The target was a DUF1320 domain-containing protein from Rhizobium.

Target sequence: MAAYATLADLLARAGEDEILQVADRDGDGAADQDVIASAIAAAESEINGYIGARYRLPLSTIPDLVTTWAVSIARYHLHRDGAPEHVVRDWKSAMDGLRDVARSLVSLPVSDGAQPSADDAGRVILVKQRPAWGGFGGFP

Starting antibody Fv, with heavy (H:) and light (L:) chains each numbered sequentially: VH: QVQLKESGPGLVAPSQSLSITCTVSGFDLAYYAFSWIRQPPGKGLEWLGVISLSGRTEYNSAFLSRLSISKDNSKSQVFLKMNSLQTDDTAIYYCVRDKLNGMDVWGAGTTVTVSS VL: DVLMTQTPLSLPVSLGDQASISCRSSQSLLDSNGNNLLEWYLQKPGQSPQLLIYKASNRASGVPDRFSGSGSGTDFTLKINRVEAEDLGLYYCFQSLHLPETFGGGTKLEIK

Modelled complex:
Amino acid sequence: MAAYATLADLLARAGEDEILQVADRDGDGAADQDVIASAIAAAESEINGYIGARYRLPLSTIPDLVTTWAVSIARYHLHRDGAPEHVVRDWKSAMDGLRDVARSLVSLPVSDGAQPSADDAGRVILVKQRPAWGGFGGFP
Amino acid sequence: QVQLKESGPGLVAPSQSLSITCTVSGFDLAYYAFSWIRQPPGKGLEWLGVISLSGRTEYNSAFLSRLSISKDNSKSQVFLKMNSLQTDDTAIYYCVRDKLNGMDVWGAGTTVTVSS
Amino acid sequence: DVLMTQTPLSLPVSLGDQASISCRSSQSLLDSNGNNLLEWYLQKPGQSPQLLIYKASNRASGVPDRFSGSGSGTDFTLKINRVEAEDLGLYYCFQSLHLPETFGGGTKLEIK
């Protein structure tokens, strides 16, 4: 199962100094592997909550756009005490894109044709109970 | 158990190149920087360079770009290459795990002798 | 390059003595965050160096409390209360603020 994002993706986006600043929770001078893994896992769970009604999971190939969103969301989660404006902006952009996918306004460029059938349209009912409203809005 | 182990050629002729492989075990090298340090016989320690988490390198300019440090995260290996060896490059070469709070894990070192 | 000058070069002691080793840098080691990027290493005979002190005064994990570091800017001191046989060897200071990173020349702690 391919990961949506990796430490290398976070380092490429945020740089080493930021990652060491936000992810060294035990103060030993290195980024904590469990802190990074937890932020990535939270981003994956959040993304899957939006795309799962439209696409068969796990995705067989990870589109670059999904990685971009996963990095933006994981980076946002790493900033426990408040994220800089550009990190918040990227997070909001990722969430807007995920909402567009959930509303069928945008399709993910997946190579295996994993879009749900019309009988999977039960996701329209989920819009009123959308994870992004209740579940995701309560995340720290 | 956290361990770094250097493997090098032992004896090298002058003007030839040195390649040393540092094999890492007990931790994920992707989360750390690595320094190379050498110690000539009966002399002090000399910093050669560092490779960061993202693969960015810094070198001691005294070596006039003879150094190359690289790594392969999937093989858990860090590499040192040094060109144009001379007899004063004879030393023990150490691979070292580097953190902001100091160089906390050192390999046992590998002895390289440059002699005709 | 930042010159790191250690004194003394050789420090003979009796077991149980207090030992003091000085390290002076040719440039300040104080970074923009207020940390002194000065470390102390011990190399016991036949062994690789081991980290004792980082950021001038913080003991690394597992280092006995008889080791203490102090100083700021350009002047630093390592003190050993009640020297034990396992403390004998070569002590190096090291700076990591300025490129190239540089070691001091070493101080040999040995029995009188």

All structures and binding effects were computed rather than measured, and may be mistaken.

The first design combined H:Y31L and H:L100Y. H:Y31 had rested against target L7, A31, Q33 and I36, while H:L100 had touched target L20 and G29, with a backbone hydrogen bond to G29. Introducing the pair produced a large decline in predicted binding, and the starting sequence remained the baseline. No reliable pose emerged, so neither replacement could be singled out.

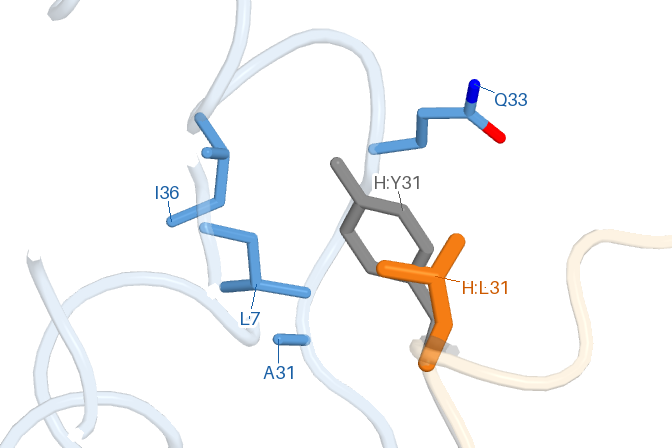
H:Y31L is overlaid on the baseline pose, with the old side chain gray, the new one orange, and target L7, A31, Q33 and I36 blue. Only one of the repeated predictions is pictured each time, with dashes for its possible hydrogen bonds; a bond that most other predictions lack is treated as absent in the text.

H:S52V and H:L100G replaced a serine hydrogen-bonded to target E16 and the leucine beside target L20 and G29. For this pair, binding was expected to fall sharply. The antibody could not be placed with confidence, possibly because both a hydroxyl and a nonpolar side chain were gone.

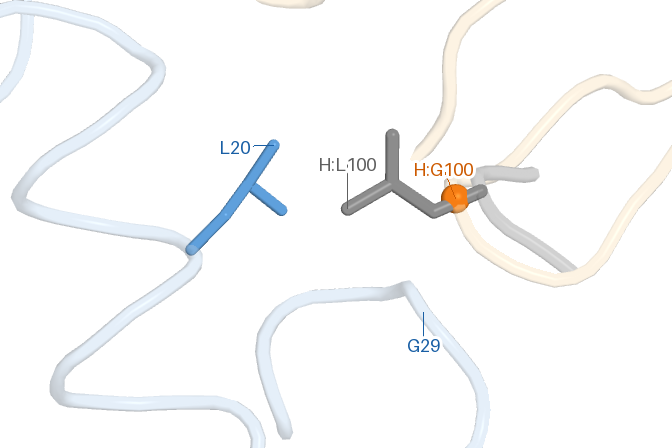
H:L100G is shown with target L20 and G29.

H:Y31F removed the hydroxyl from the ring lying against target L7 and I36, and H:S52D altered the serine bonded to target E16. This sequence was predicted to bind far more loosely. No dependable structure resulted, although repulsion between the aspartate and target E16 was a plausible cause.

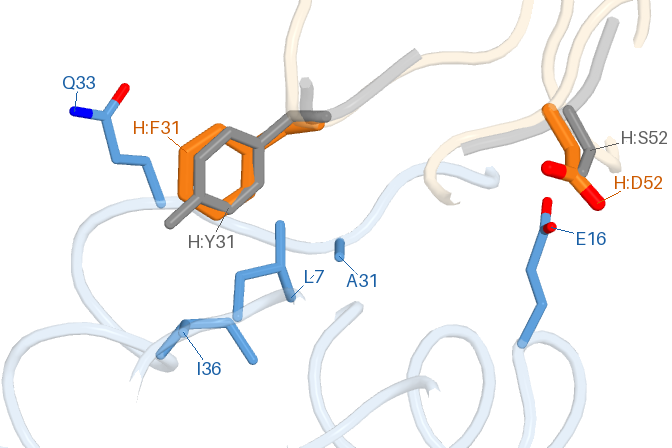
H:Y31F and H:S52D are shown with target L7, E16, A31, Q33 and I36.

L:N33D and L:S96A changed residues with no stable target contact. In this variant, modelled recognition was about the same, and the baseline was kept. The pose moved, but neither new residue engaged the target.

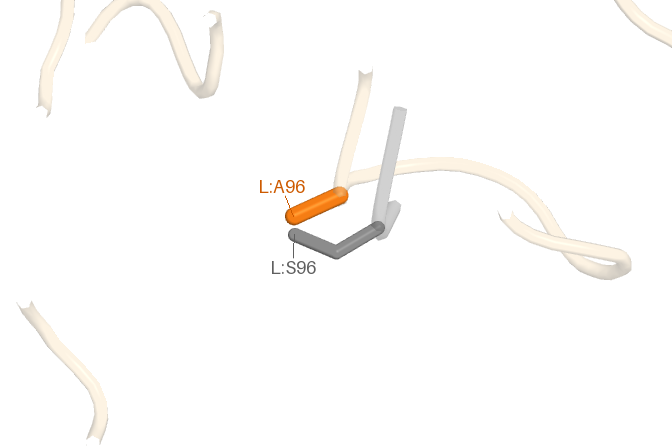
L:S96A is shown, with no target residue close enough to draw.

H:S52H replaced the serine bonded to target E16, and H:D98R a residue without lasting contact. The predicted binding outlook was positive, and this design became the baseline. H:H52 lay against target E16 in a shifted pose, while H:R98 made no stable contact. The larger histidine surface or the added positive charge, facing an acidic site, may have helped.

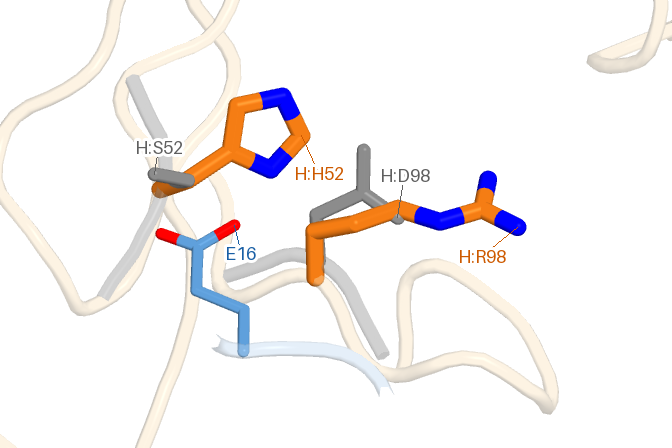
H:S52H and H:D98R are shown with target E16.

H:A30V and H:L53Q altered an alanine that grazed target L7 and a leucine resting on target L11. Their introduction brought a steep decline in predicted binding. H:V30 now pressed against target L7, and H:Q53 touched target L11 and E16, so lost contacts did not explain the result. A polar amide may have suited the target leucine poorly, or the valine may have crowded the site.

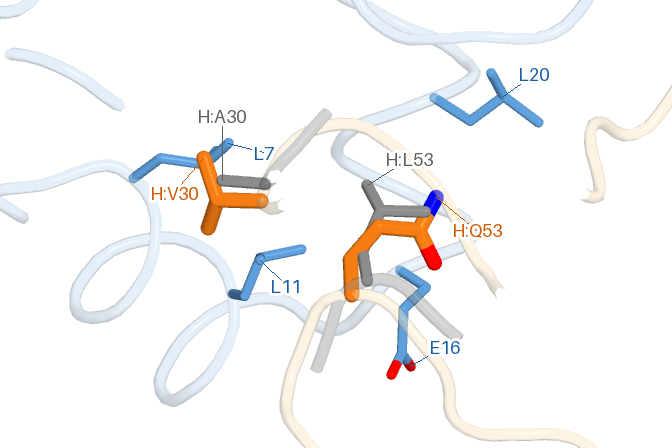
H:L53Q and H:A30V are shown with target L7, L11, E16 and L20.

H:A33F and L:H98Y replaced residues that had no persistent contact with the target. Binding was expected to rise, and both replacements entered the baseline. H:F33 reached target E16 and L20, whereas L:Y98 remained unengaged. H:H52 gained a hydrogen bond to target E16, while H:S54 lost its bonds and packing there. The phenyl ring probably filled unused space, although its effect was not isolated.

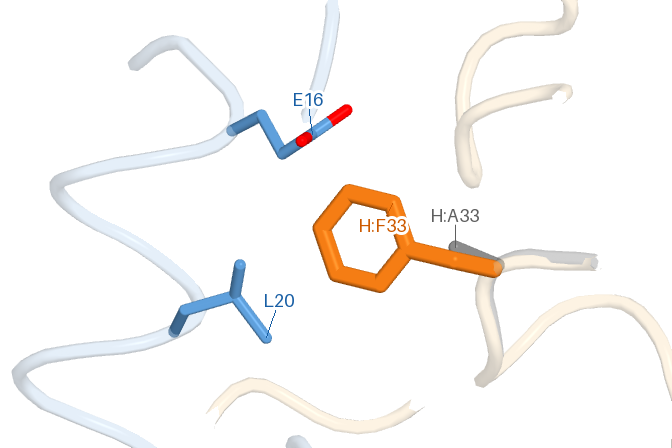
H:A33F is shown with target E16 and L20.

H:F33K and H:L100Y exchanged the ring on target E16 and L20 and the leucine on target L20 and G29. The resulting sequence was predicted to bind much more weakly. H:K33 formed a salt bridge with target E16 and H:Y100 kept the backbone bond, but neither packed against target L20. H:K99 also lost packing against target D28 and G29. The charge pair apparently could not make up for these losses.

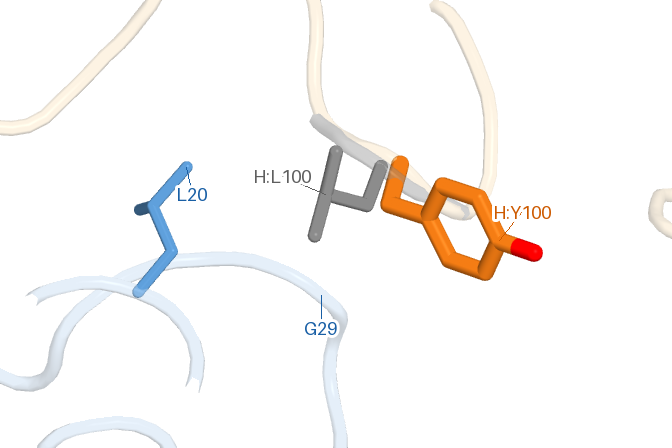
H:L100Y is shown with target L20 and G29.

Another design combined H:Y31D, H:L53W, H:S54R and H:N101S. The old residues had, respectively, covered the patch around target L7, touched target L11, grazed target L11 and E16, and bonded to the backbone of target G27 and D28. Modelled recognition was far poorer in this variant. Without a trustworthy pose, the cause remained unresolved.

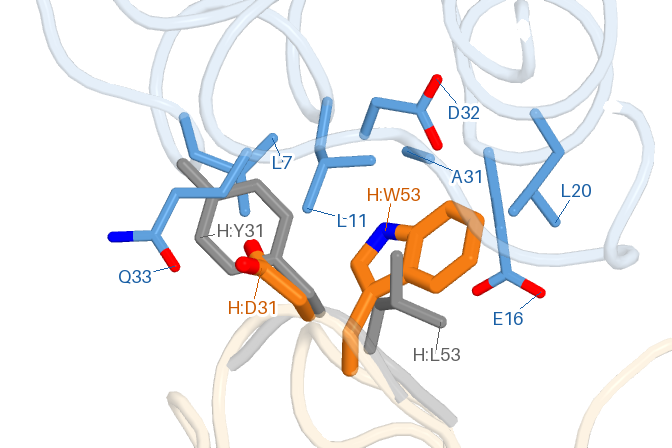
H:Y31D and H:L53W are overlaid on the baseline pose near target L7, L11, E16, L20 and Q33.

H:Y32F changed a ring resting on target A30, while H:R56K, H:T57E and H:E58D changed residues without stable contacts. The computed outlook for binding was favorable, and all four joined the baseline. H:F32 still touched target A30, suggesting that the hydroxyl was dispensable, and the other three stayed unengaged. H:L53 gained contact with target L20 and H:S54 regained a hydrogen bond to target E16, so the benefit may have come indirectly, through an adjustment of their loop.

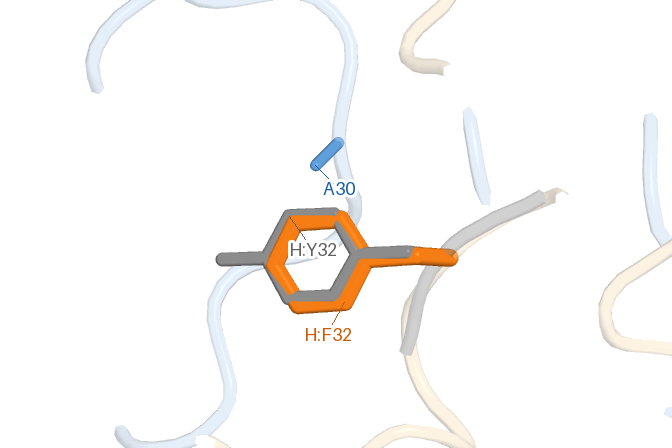
H:Y32F is shown with target A30.

H:F33I, H:H52F and H:S54W replaced residues surrounding target E16, and H:K99A replaced the lysine salt-bridged to target D28. Introducing them gave a large drop in predicted binding. No reliable complex was obtained, but removing polar partners of both acidic residues while adding bulk was a possible explanation.

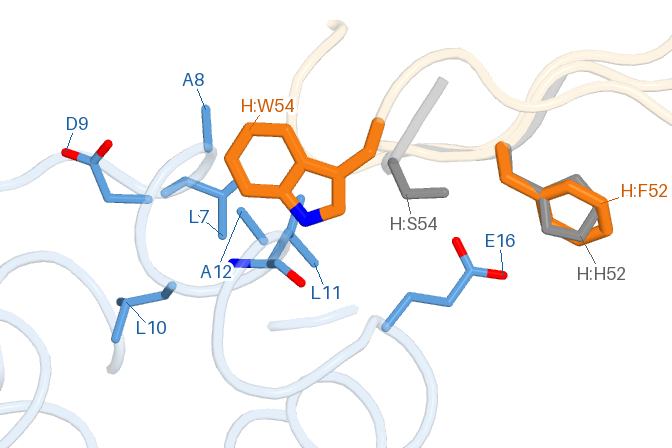
H:S54W and H:H52F are overlaid on the baseline pose near target L7 through A12 and E16.

H:F33R and H:N101L altered the ring on target E16 and L20 and the asparagine bonded to the backbone of target G27 and D28. For this design, binding was expected to fall steeply. H:R33 formed salt bridges with target E16 and D17 but left target L20, and H:L101 touched target D28 and G29 without hydrogen bonding. H:L53 and H:K99 gained hydrogen bonds, while H:S54 lost its own and H:Y31 lost contact with target A31. Again, salt bridges seemed a poor substitute for the earlier fit.

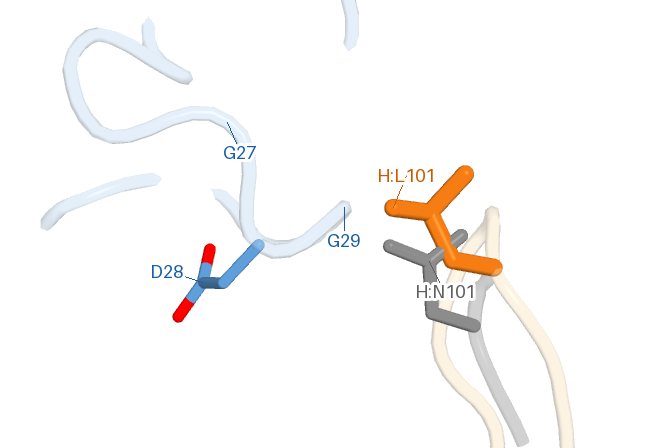
H:N101L is shown with target G27, D28 and G29.

H:D28T, H:H52R, H:S54N and H:L100Q came together. H:D28 had brushed target Q33, H:H52 and H:S54 had bonded to target E16, and H:L100 had touched target L20 and G29. The sequence was predicted to bind far less tightly. H:T28 bonded to target Q33, while H:R52 formed a salt bridge and H:L53 a backbone bond with target E16. H:Q100 kept the leucine's contacts, but H:N54 only skimmed the target. Losing the serine's bond, or placing an amide against target L20, may have outweighed the gains.

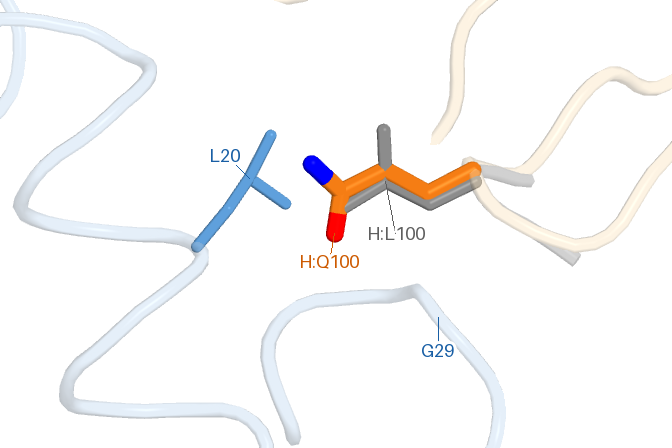
H:L100Q is shown with target L20 and G29.

H:H52S reverted the histidine that both bonded to and lay against target E16, and L:L38F changed an unengaged residue. In this variant, predicted recognition was poorer. H:S52 still bonded to target E16, but neither it nor H:F33 packed there, and L:F38 made no stable contact. This suggested that the histidine contributed shape as well as a hydrogen bond.

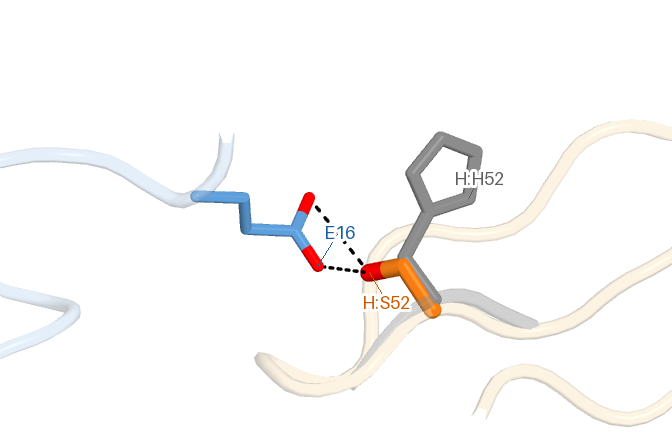
H:H52S is shown with target E16.

H:Y31F and H:L100V trimmed the tyrosine on target L7, A31, Q33 and I36 and the leucine on target L20 and G29. The modelled binding outlook was negative. H:F31 retained the tyrosine's contacts, whereas H:V100 held target G29 but no longer reached target L20, and H:N101 lost its bond to target D28. The shorter valine was the likelier cause, although a role for the tyrosine hydroxyl was not excluded.

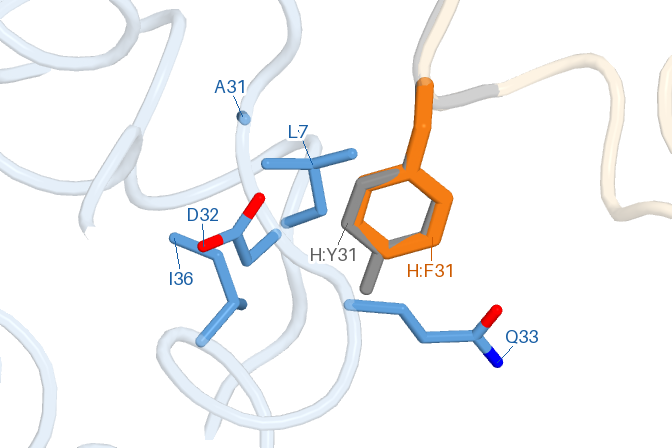
H:Y31F is shown with target L7, A31, D32, Q33 and I36.

H:Y31N and H:F33R replaced the rings covering the target L7 patch and target E16 and L20, respectively. Their introduction led to a large decline in computed binding. The pose was uncertain, but loss of aromatic packing at both sites was a reasonable explanation.

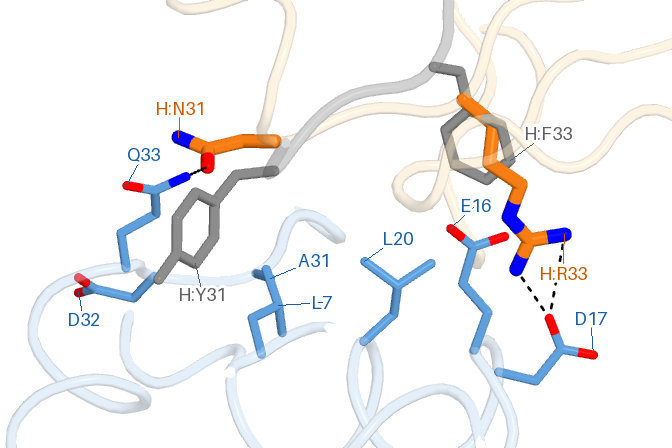
H:Y31N and H:F33R are shown near target L7, E16, D17, L20 and Q33.

H:Y31Q and H:F33V changed the same rings, H:L53N the leucine on target L11, E16 and L20, and H:K99S the lysine paired with target D28. Binding was expected to fall far below the baseline. No dependable pose was found, perhaps because much of the nonpolar surface had been removed along with the salt bridge.

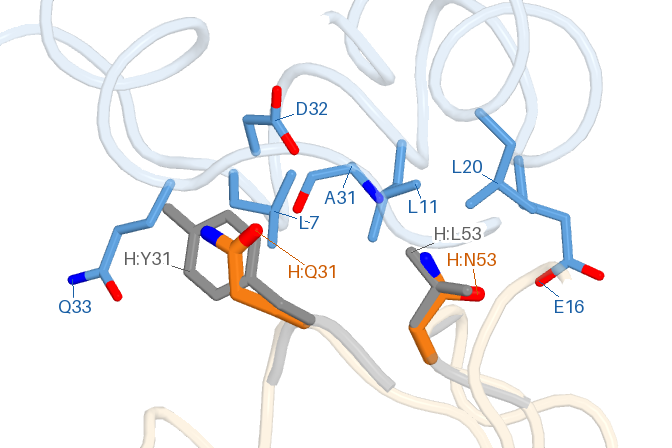
H:Y31Q and H:L53N are overlaid on the baseline pose near target L7, L11, E16, L20 and Q33.

The best design overall carried H:Y32F, H:A33F, H:S52H, H:R56K, H:T57E, H:E58D, H:D98R and L:H98Y. It was predicted to bind far better than the starting antibody, through a confidently modelled interface formed by the heavy chain.

Final sequence: VH: QVQLKESGPGLVAPSQSLSITCTVSGFDLAYFFFSWIRQPPGKGLEWLGVIHLSGKEDYNSAFLSRLSISKDNSKSQVFLKMNSLQTDDTAIYYCVRRKLNGMDVWGAGTTVTVSS VL: DVLMTQTPLSLPVSLGDQASISCRSSQSLLDSNGNNLLEWYLQKPGQSPQLLIYKASNRASGVPDRFSGSGSGTDFTLKINRVEAEDLGLYYCFQSLYLPETFGGGTKLEIK

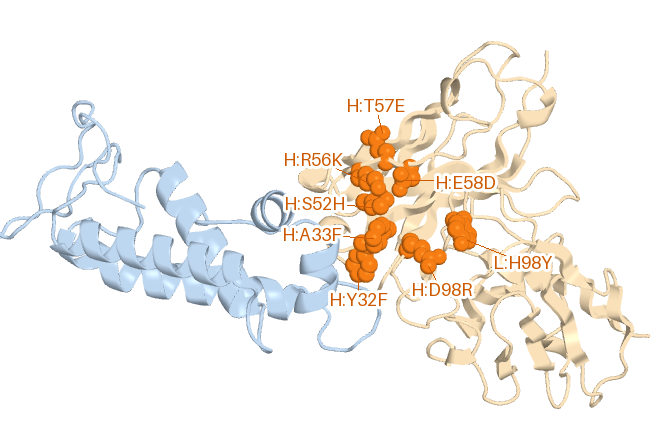
The final complex is shown with the target pale blue, the binder pale orange, and side chains that differ from the start as orange spheres.

The predictions favored nonpolar cover over the target's helices: tyrosine at H:31 against target L7 and I36, phenylalanine at H:33 and leucine at H:100 against target L20, and leucine at H:53 across target L11 and L20. Target E16 was best served by histidine at H:52 and serine at H:54, which supplied both packing and hydrogen bonds. Along the target loop, the preferred arrangement was an aromatic ring at H:32 on target A30, lysine at H:99 paired with target D28, the H:100 backbone bonded to target G29, and asparagine at H:101 bonded to the backbone of target G27 and D28.

The predictions disfavored designs that made the nonpolar positions polar, resized H:L100, or placed an acid at H:52. Designs that added salt bridges to target E16 at the expense of existing packing or hydrogen bonds also fared poorly. Because every design changed several residues, these preferences were inferred from combinations, and the value of the retained replacements without direct contacts remained uncertain.